A lone histidine sits among the leucines and isoleucines of a long helical binding site on the target, biogenesis of lysosome-related organelles complex 1 subunit 7 from Spirurina.

Target sequence: MAESSPDEVVDNGDMLLSDGIMGIIQPAIERLDSQVHAARASQYTLNMHIRELAQYLKEILEEQQAPYDLDLYVRKLDDSKKRVTAIGNVLQNVHDRLSRLQRNIARQAYQQKQRIIQPVPSPPNR

The starting design is a 72-residue minibinder with two helices: IEKAKKAIEKVIEAHEKNKKLIEKIIKELKKSMKESDDDDSEEEEEVIETLLKNPEEISDDLQEAKEELEKL

Computed backbone of the complex, before any changes:
């Protein structure tokens, strides 16, 4: 029943286009995904510090009776938070695209192995 | 006041780290564009532009805030 199993898997001694593409693209995807993850963690830390600063500025405005230009900088910090969010959205988009690419590459590699494993069509369900 | 000055220093330091990470991402995106030859180049240019512009604008705003806080 599974006697023609992949135990006789033939290595891709022949150069496969999919294998060549995976050798170049997969490491780049992994590096980029790791960098995206690190950047998002760093953004979380940055946002926490921005919120802390904004709180301190608001306390200064309330404590000091004269409204200095600190209100301008509270607004600029709010804009900075929006820009960090936009960067995070872009990084999420990059992550989603990398995930799709990684699945496509894995699917192509699986299909390549199926073809090589069965250089003679053993199962008729090809 | 002093708490705010310390907080702005923390924000600037965290932003510089984040900016460096984003610069690495831009480099890898440019390499990926050369190797993959995808037809998503228009979307990737928008991504790269956002990754370049937003950190610089944040840096400018943070530097201005630091200078004003130092005057207090």
């Amino acid at each position: 029943m599974a006697e023609s199993s992949p135990d006789e898997v033939v290595d891709n001694g022949d150069m496969l286009l999919s294998d060549g593409i995976m050798g170049i693209i997969q490491p780049a995807i992994e590096r980029l995904d790791s960098q995206v993850h690190a950047a998002r963690a760093s953004q979380y830390t940055l946002n926490m510090h921005i919120r802390e600063l904004a709180q301190y500025l608001k306390e200064i405005l309330e404590e000091q009776q004269a409204p200095y230009d600190l209100d301008l900088y509270v607004r600029k910090l709010d804009d900075s938070k929006k820009r960090v969010t936009a960067i995070g959205n872009v990084l999420q988009n990059v992550h989603d695209r990398l995930s799709r690419l990684q699945r496509n590459i894995a699917r192509q590699a699986y299909q390549q192995k199926q073809r090589i494993i069965q250089p003679v069509p053993s199962p008729p369900n090809r | 006041i002093e708490k705010a000055k310390k907080a702005i220093e923390k924000v600037i330091e965290a932003h510089e780290k984040n900016k460096k990470l984003i610069e690495k991402i831009i480099k890898e995106l440019k390499k990926s564009m050369k190797e993959s030859d995808d037809d998503d180049s228009e979307e990737e240019e928008e991504v790269i532009e956002t990754l370049l512009k937003n950190p610089e604008e944040i840096s400018d705003d943070l530097q201005e805030a630091k200078e004003e806080l130092e005057k207090l």

All structures and binding outcomes are computed estimates, and none has been measured. Each variant is compared with the baseline, the best design so far. Mutations are in the binder, and the residues they contact are the target's.

## Variant 1

Lysine 17 to asparagine is paired with asparagine 54 to aspartate. Lys17 grazes target Ser42, while Asn54 rests against Arg83 and Ile87. The variant is predicted to be about as able to bind, so the baseline stays. Asn17 remains peripheral, and Asp54 keeps Ile87 but forms no salt bridge with Arg83, despite their opposite charges.

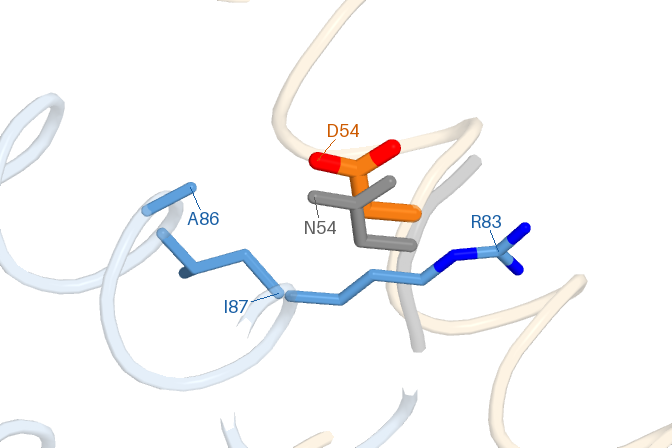
Asparagine 54 to aspartate, with the old side chain gray, the new one orange and target Arg83, Ala86 and Ile87 blue. In every panel, a dashed line is a polar contact in that particular model; only those that persist from model to model count as bonds in the text.

## Variant 2

Glutamate 57 to glycine and glutamate 64 to aspartate alter residues salt-bridged to target Arg83 and Lys76, respectively. Together they leave predicted affinity essentially unchanged, and neither is kept. Asp64 retains its bridge and meets Tyr73. Binder positions 57 and 61 lose their bridges to Arg83, which suggests that these are dispensable.

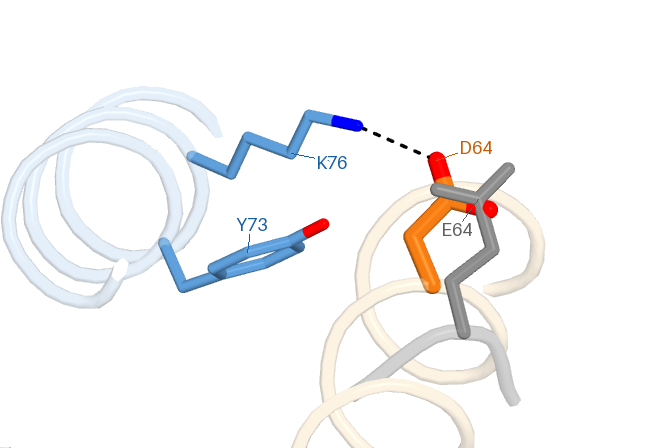
Glutamate 64 to aspartate, beside target Tyr73 and Lys76.

## Variant 3

Valine 47 to methionine accompanies alanine 65 to valine. Val47 lies against target Val90 and Val94, and Ala65 against Tyr73. The pair is predicted to favor binding and enters the baseline. Met47 additionally reaches Asn93, Val65 keeps Tyr73, and binder Asp61 switches its salt bridge from Arg83 to Lys76. Larger nonpolar side chains probably fill the interface better, though their contributions cannot be separated.

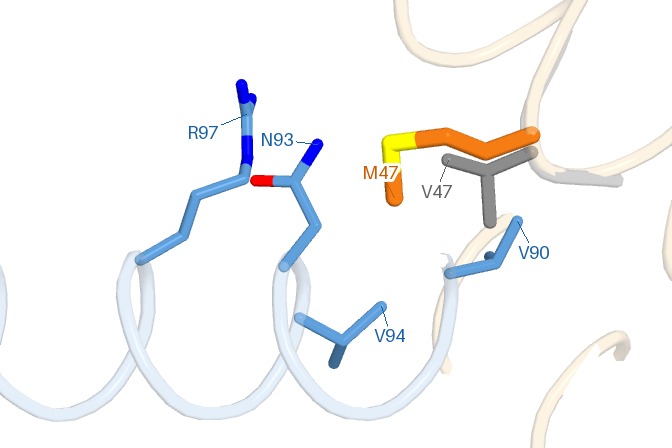
Valine 47 to methionine, beside target Val90, Asn93, Val94 and Arg97.

## Variant 4

Isoleucine 25 to valine shortens a side chain nestled among target Leu32, Gln35, Val36 and Leu91. The modelled hold is neither tighter nor looser, and Ile25 stays. Valine reaches the same partners, so the extra carbon appears unnecessary.

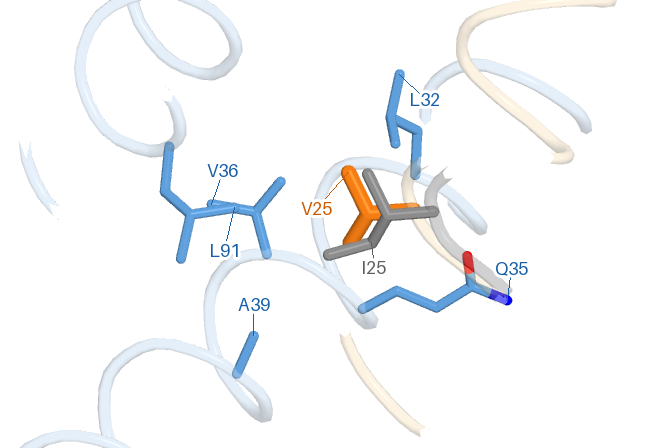
Isoleucine 25 to valine, among target Leu32, Gln35, Val36 and Leu91.

## Variant 5

Glutamate 68 to leucine replaces an acid lying against target Tyr73. The complex is expected to bind about as tightly as the baseline, which is retained. Leu68 also reaches target Tyr68 and Leu70, but this broader nonpolar contact brings no evident benefit.

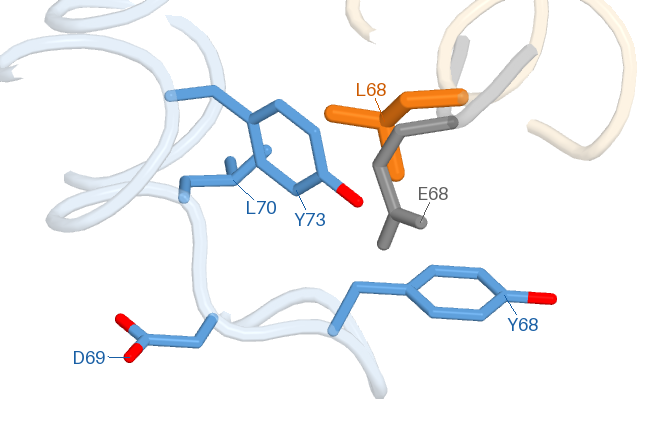
Glutamate 68 to leucine, near target Tyr68, Leu70 and Tyr73.

## Variant 6

Alanine 4 to histidine enlarges a residue that only brushes target Leu53, Tyr56 and Ile60. Predicted affinity improves, and the mutation is carried forward. His4 settles against Ile60, its ring probably spanning a gap that a methyl group cannot.

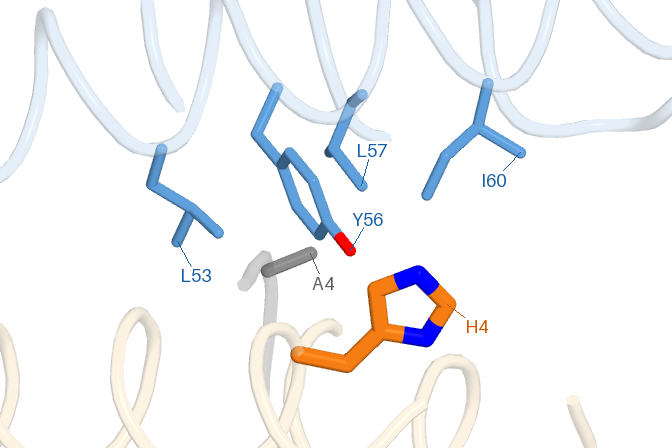
Alanine 4 to histidine, facing target Leu53, Tyr56, Leu57 and Ile60.

## Variant 7

Leucine 72 to tyrosine changes the binder's last residue, which scarcely meets target Leu70. The variant is predicted to be less able to bind and is discarded. Tyr72 makes the same marginal contact, so the contacts do not explain the loss.

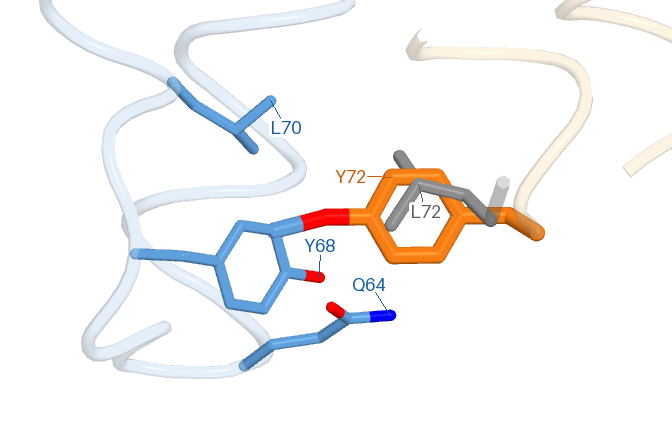
Leucine 72 to tyrosine, near target Gln64, Tyr68 and Leu70.

## Variant 8

Glutamate 43 to threonine replaces a residue hydrogen-bonded to target Asn93 and salt-bridged to Arg97. This leaves computed affinity about level, and Glu43 stays. Thr43 has no lasting contact with the target. The lost interactions may be worth little because water competes for such polar groups.

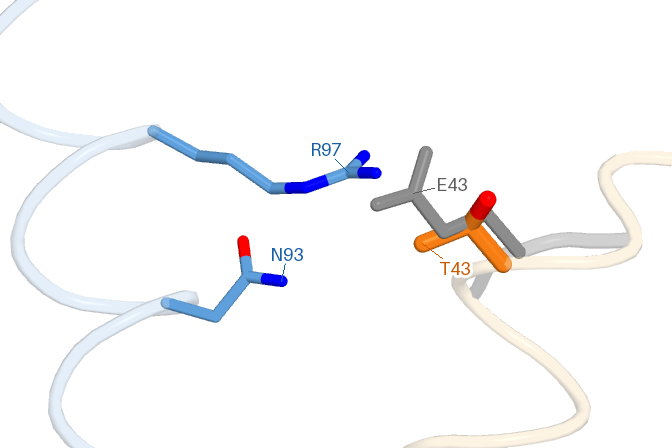
Glutamate 43 to threonine, near target Asn93 and Arg97.

## Variant 9

Histidine 4 to alanine is combined with valine 11 to alanine. His4 contacts target Ile60, while Val11 sits among His49, Ile50 and Leu53. The pair is predicted to disfavor binding strongly and is rejected. Both alanines only skim the target, and binder Asn18 loses its hydrogen bonds to Ala39 and Ser42. Undoing the His4 gain seems insufficient to explain so large a drop, which suggests a costly cavity at position 11.

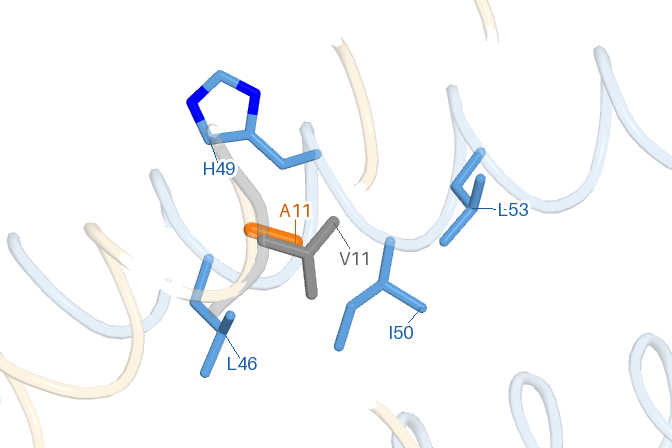
Valine 11 to alanine, among target Leu46, His49, Ile50 and Leu53.

## Variant 10

Leucine 51 to methionine and proline 55 to leucine change residues touching target Val90 and Ile87, respectively. The modelled hold is tighter, and both join the baseline. Met51 spans Ile87, Val90 and Leu91, while Leu55 keeps Ile87. Flexible methionine may fit this nonpolar patch better, and removing proline may steady the binder's second helix. Either could account for the gain.

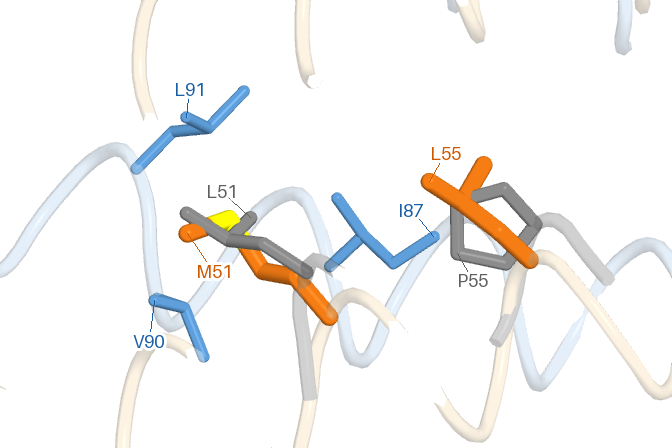
Leucine 51 to methionine and proline 55 to leucine, beside target Ile87, Val90 and Leu91.

## Variant 11

Leucine 55 to phenylalanine comes with glutamate 68 to serine, at positions contacting target Ile87 and Tyr73, respectively. The complex is expected to bind less tightly, so the baseline stands. Both contacts persist, but binder Ile22 shifts from Ile87 to Leu91. The ring may crowd its neighbors, or serine may cover Tyr73 less well.

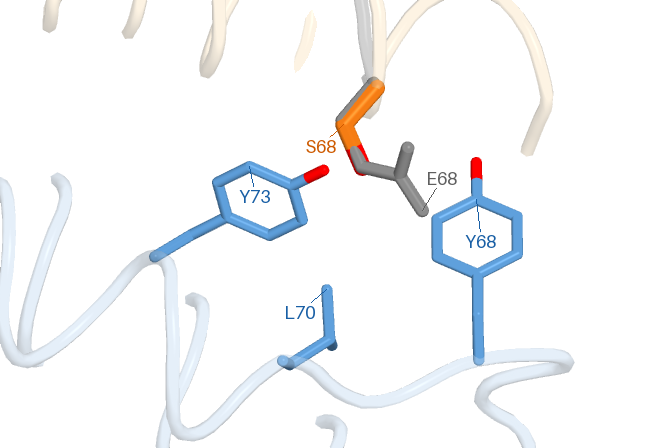
Glutamate 68 to serine, near target Tyr68, Leu70 and Tyr73.

## Variant 12

Isoleucine 25 to leucine is paired with leucine 72 to tyrosine. Ile25 touches target Leu32, Gln35, Val36 and Leu91, and Leu72 now rests on Leu70. Predicted affinity is roughly maintained, and neither is adopted. Leu25 keeps only Gln35 and Val36, while Tyr72 finds target Tyr68. That contact, absent in variant 7, suggests that the tyrosine's effect depends on its surroundings.

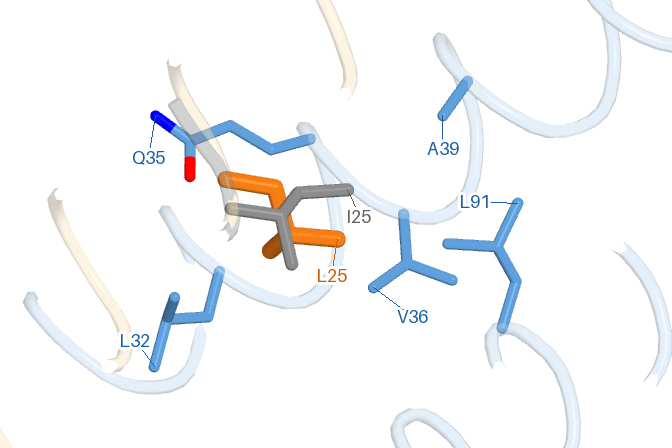
Isoleucine 25 to leucine, among target Leu32, Gln35, Val36 and Leu91.

## Variant 13

Leucine 21 to asparagine accompanies aspartate 61 to asparagine. Leu21 covers target Ala38 and Ala39, while Asp61 bridges to Lys76 but lies near the like-charged Asp79. The variant is predicted to be better able to bind and becomes the baseline. Asn21 hydrogen-bonds to the Ala38 backbone and Ser42, and Asn61 to the Lys76 backbone, Asp79 and Ser80. Amides both donate and accept hydrogen bonds, and Asn61 probably also relieves repulsion, though neither mutation is tested alone.

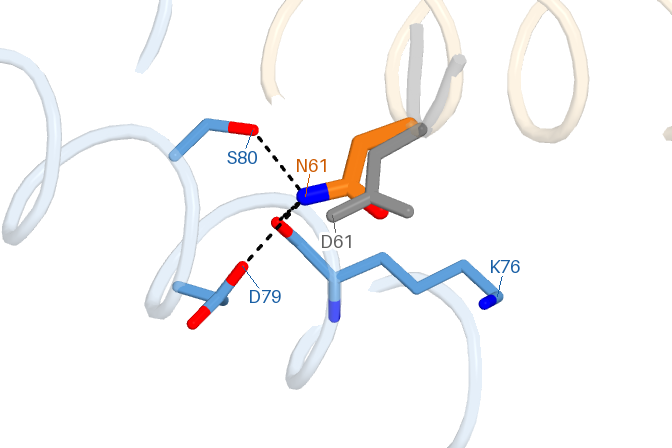
Aspartate 61 to asparagine, beside target Lys76, Asp79 and Ser80.

## Variant 14

Histidine 4 to alanine removes a ring that now leans on target Tyr56. This lowers predicted affinity, and His4 stays. Ala4 makes only glancing contacts, and new packing by binder Ile1 and Ala7 apparently cannot replace the ring. The drop is milder than in variant 9, supporting a role for binder Val11.

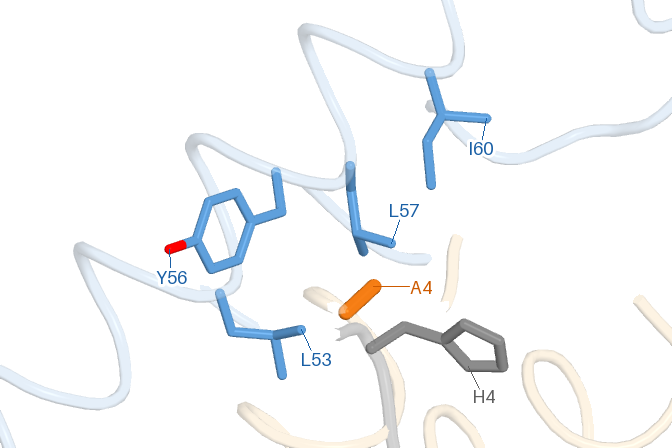
Histidine 4 to alanine, facing target Leu53, Tyr56, Leu57 and Ile60.

## Variant 15

Histidine 4 to alanine is combined with glutamate 64 to aspartate. His4 touches target Tyr56, and Glu64 bridges to Lys76. The pair is predicted to disfavor binding and is dropped. Asp64 keeps the bridge and adds Tyr73, while Ala4 again hardly reaches the target. Given variant 14, the missing ring is the likely cause.

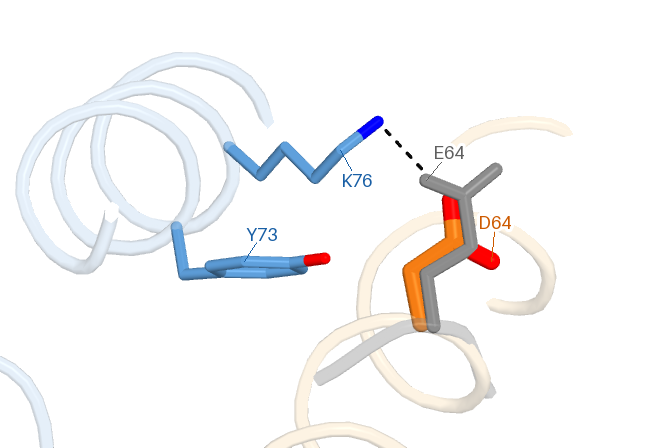
Glutamate 64 to aspartate, beside target Tyr73 and Lys76.

## Variant 16

Lysine 17 to isoleucine comes with glutamate 57 to glycine. Lys17 has no stable partner, and Glu57 lies against target Arg83. The modelled hold is about the same, and neither is kept. Ile17 merely grazes Ser42, as Gly57 does Arg83, suggesting that both positions are peripheral.

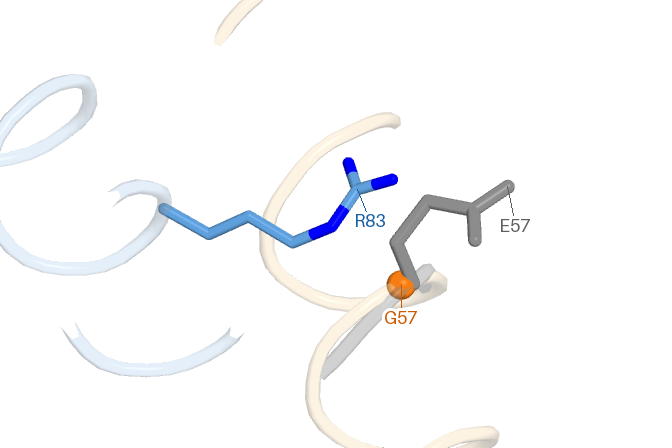
Glutamate 57 to glycine, beside target Arg83.

## Overall best design

Variant 13 is the overall best and is predicted to bind far better than the starting design. It carries forward His4, Asn21, Met47, Met51, Leu55, Asn61 and Val65.

Final sequence: IEKHKKAIEKVIEAHEKNKKNIEKIIKELKKSMKESDDDDSEEEEEMIETMLKNLEEISDNLQEVKEELEKL

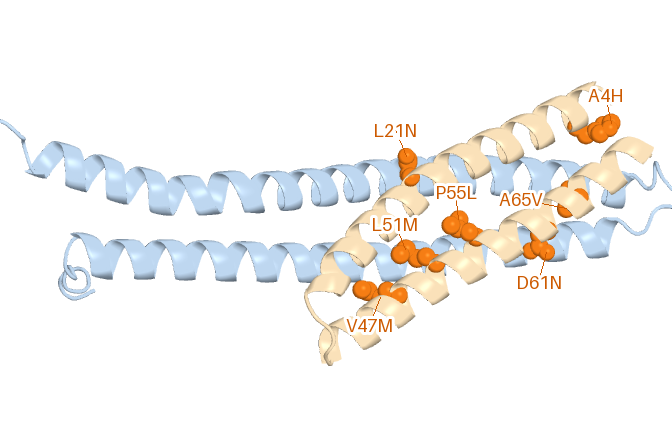
The final complex, with the target pale blue, the binder pale orange and side chains that differ from the start as orange spheres.

## What the target wants

On the binder's first helix, the predictions favor side chains large enough to reach the target's largely nonpolar face: histidine at position 4, against Tyr56 or Ile60, and valine at 11, against His49, Ile50 and Leu53. On the second, they favor aliphatic bulk, with Met47, Met51 and Leu55 covering the target from Ile87 to Val94, and Val65 against Tyr73. Where the target offers serines and backbone groups, they favor neutral amides at binder positions 21 and 61. Of these gains, only that of His4 is isolated, since the others arise in pairs.

The predictions argue against alanine at binder position 4 and probably at 11. More tentatively, they disfavor proline at 55, an acid at 61 near target Asp79, tyrosine at 72, and phenylalanine at 55 combined with serine at 68. Binder positions 17, 25, 43 and 57 appear tolerant of the mutations tried, so close packing and well-placed hydrogen bonds seem more valuable here than salt bridges to target Arg83 or Arg97.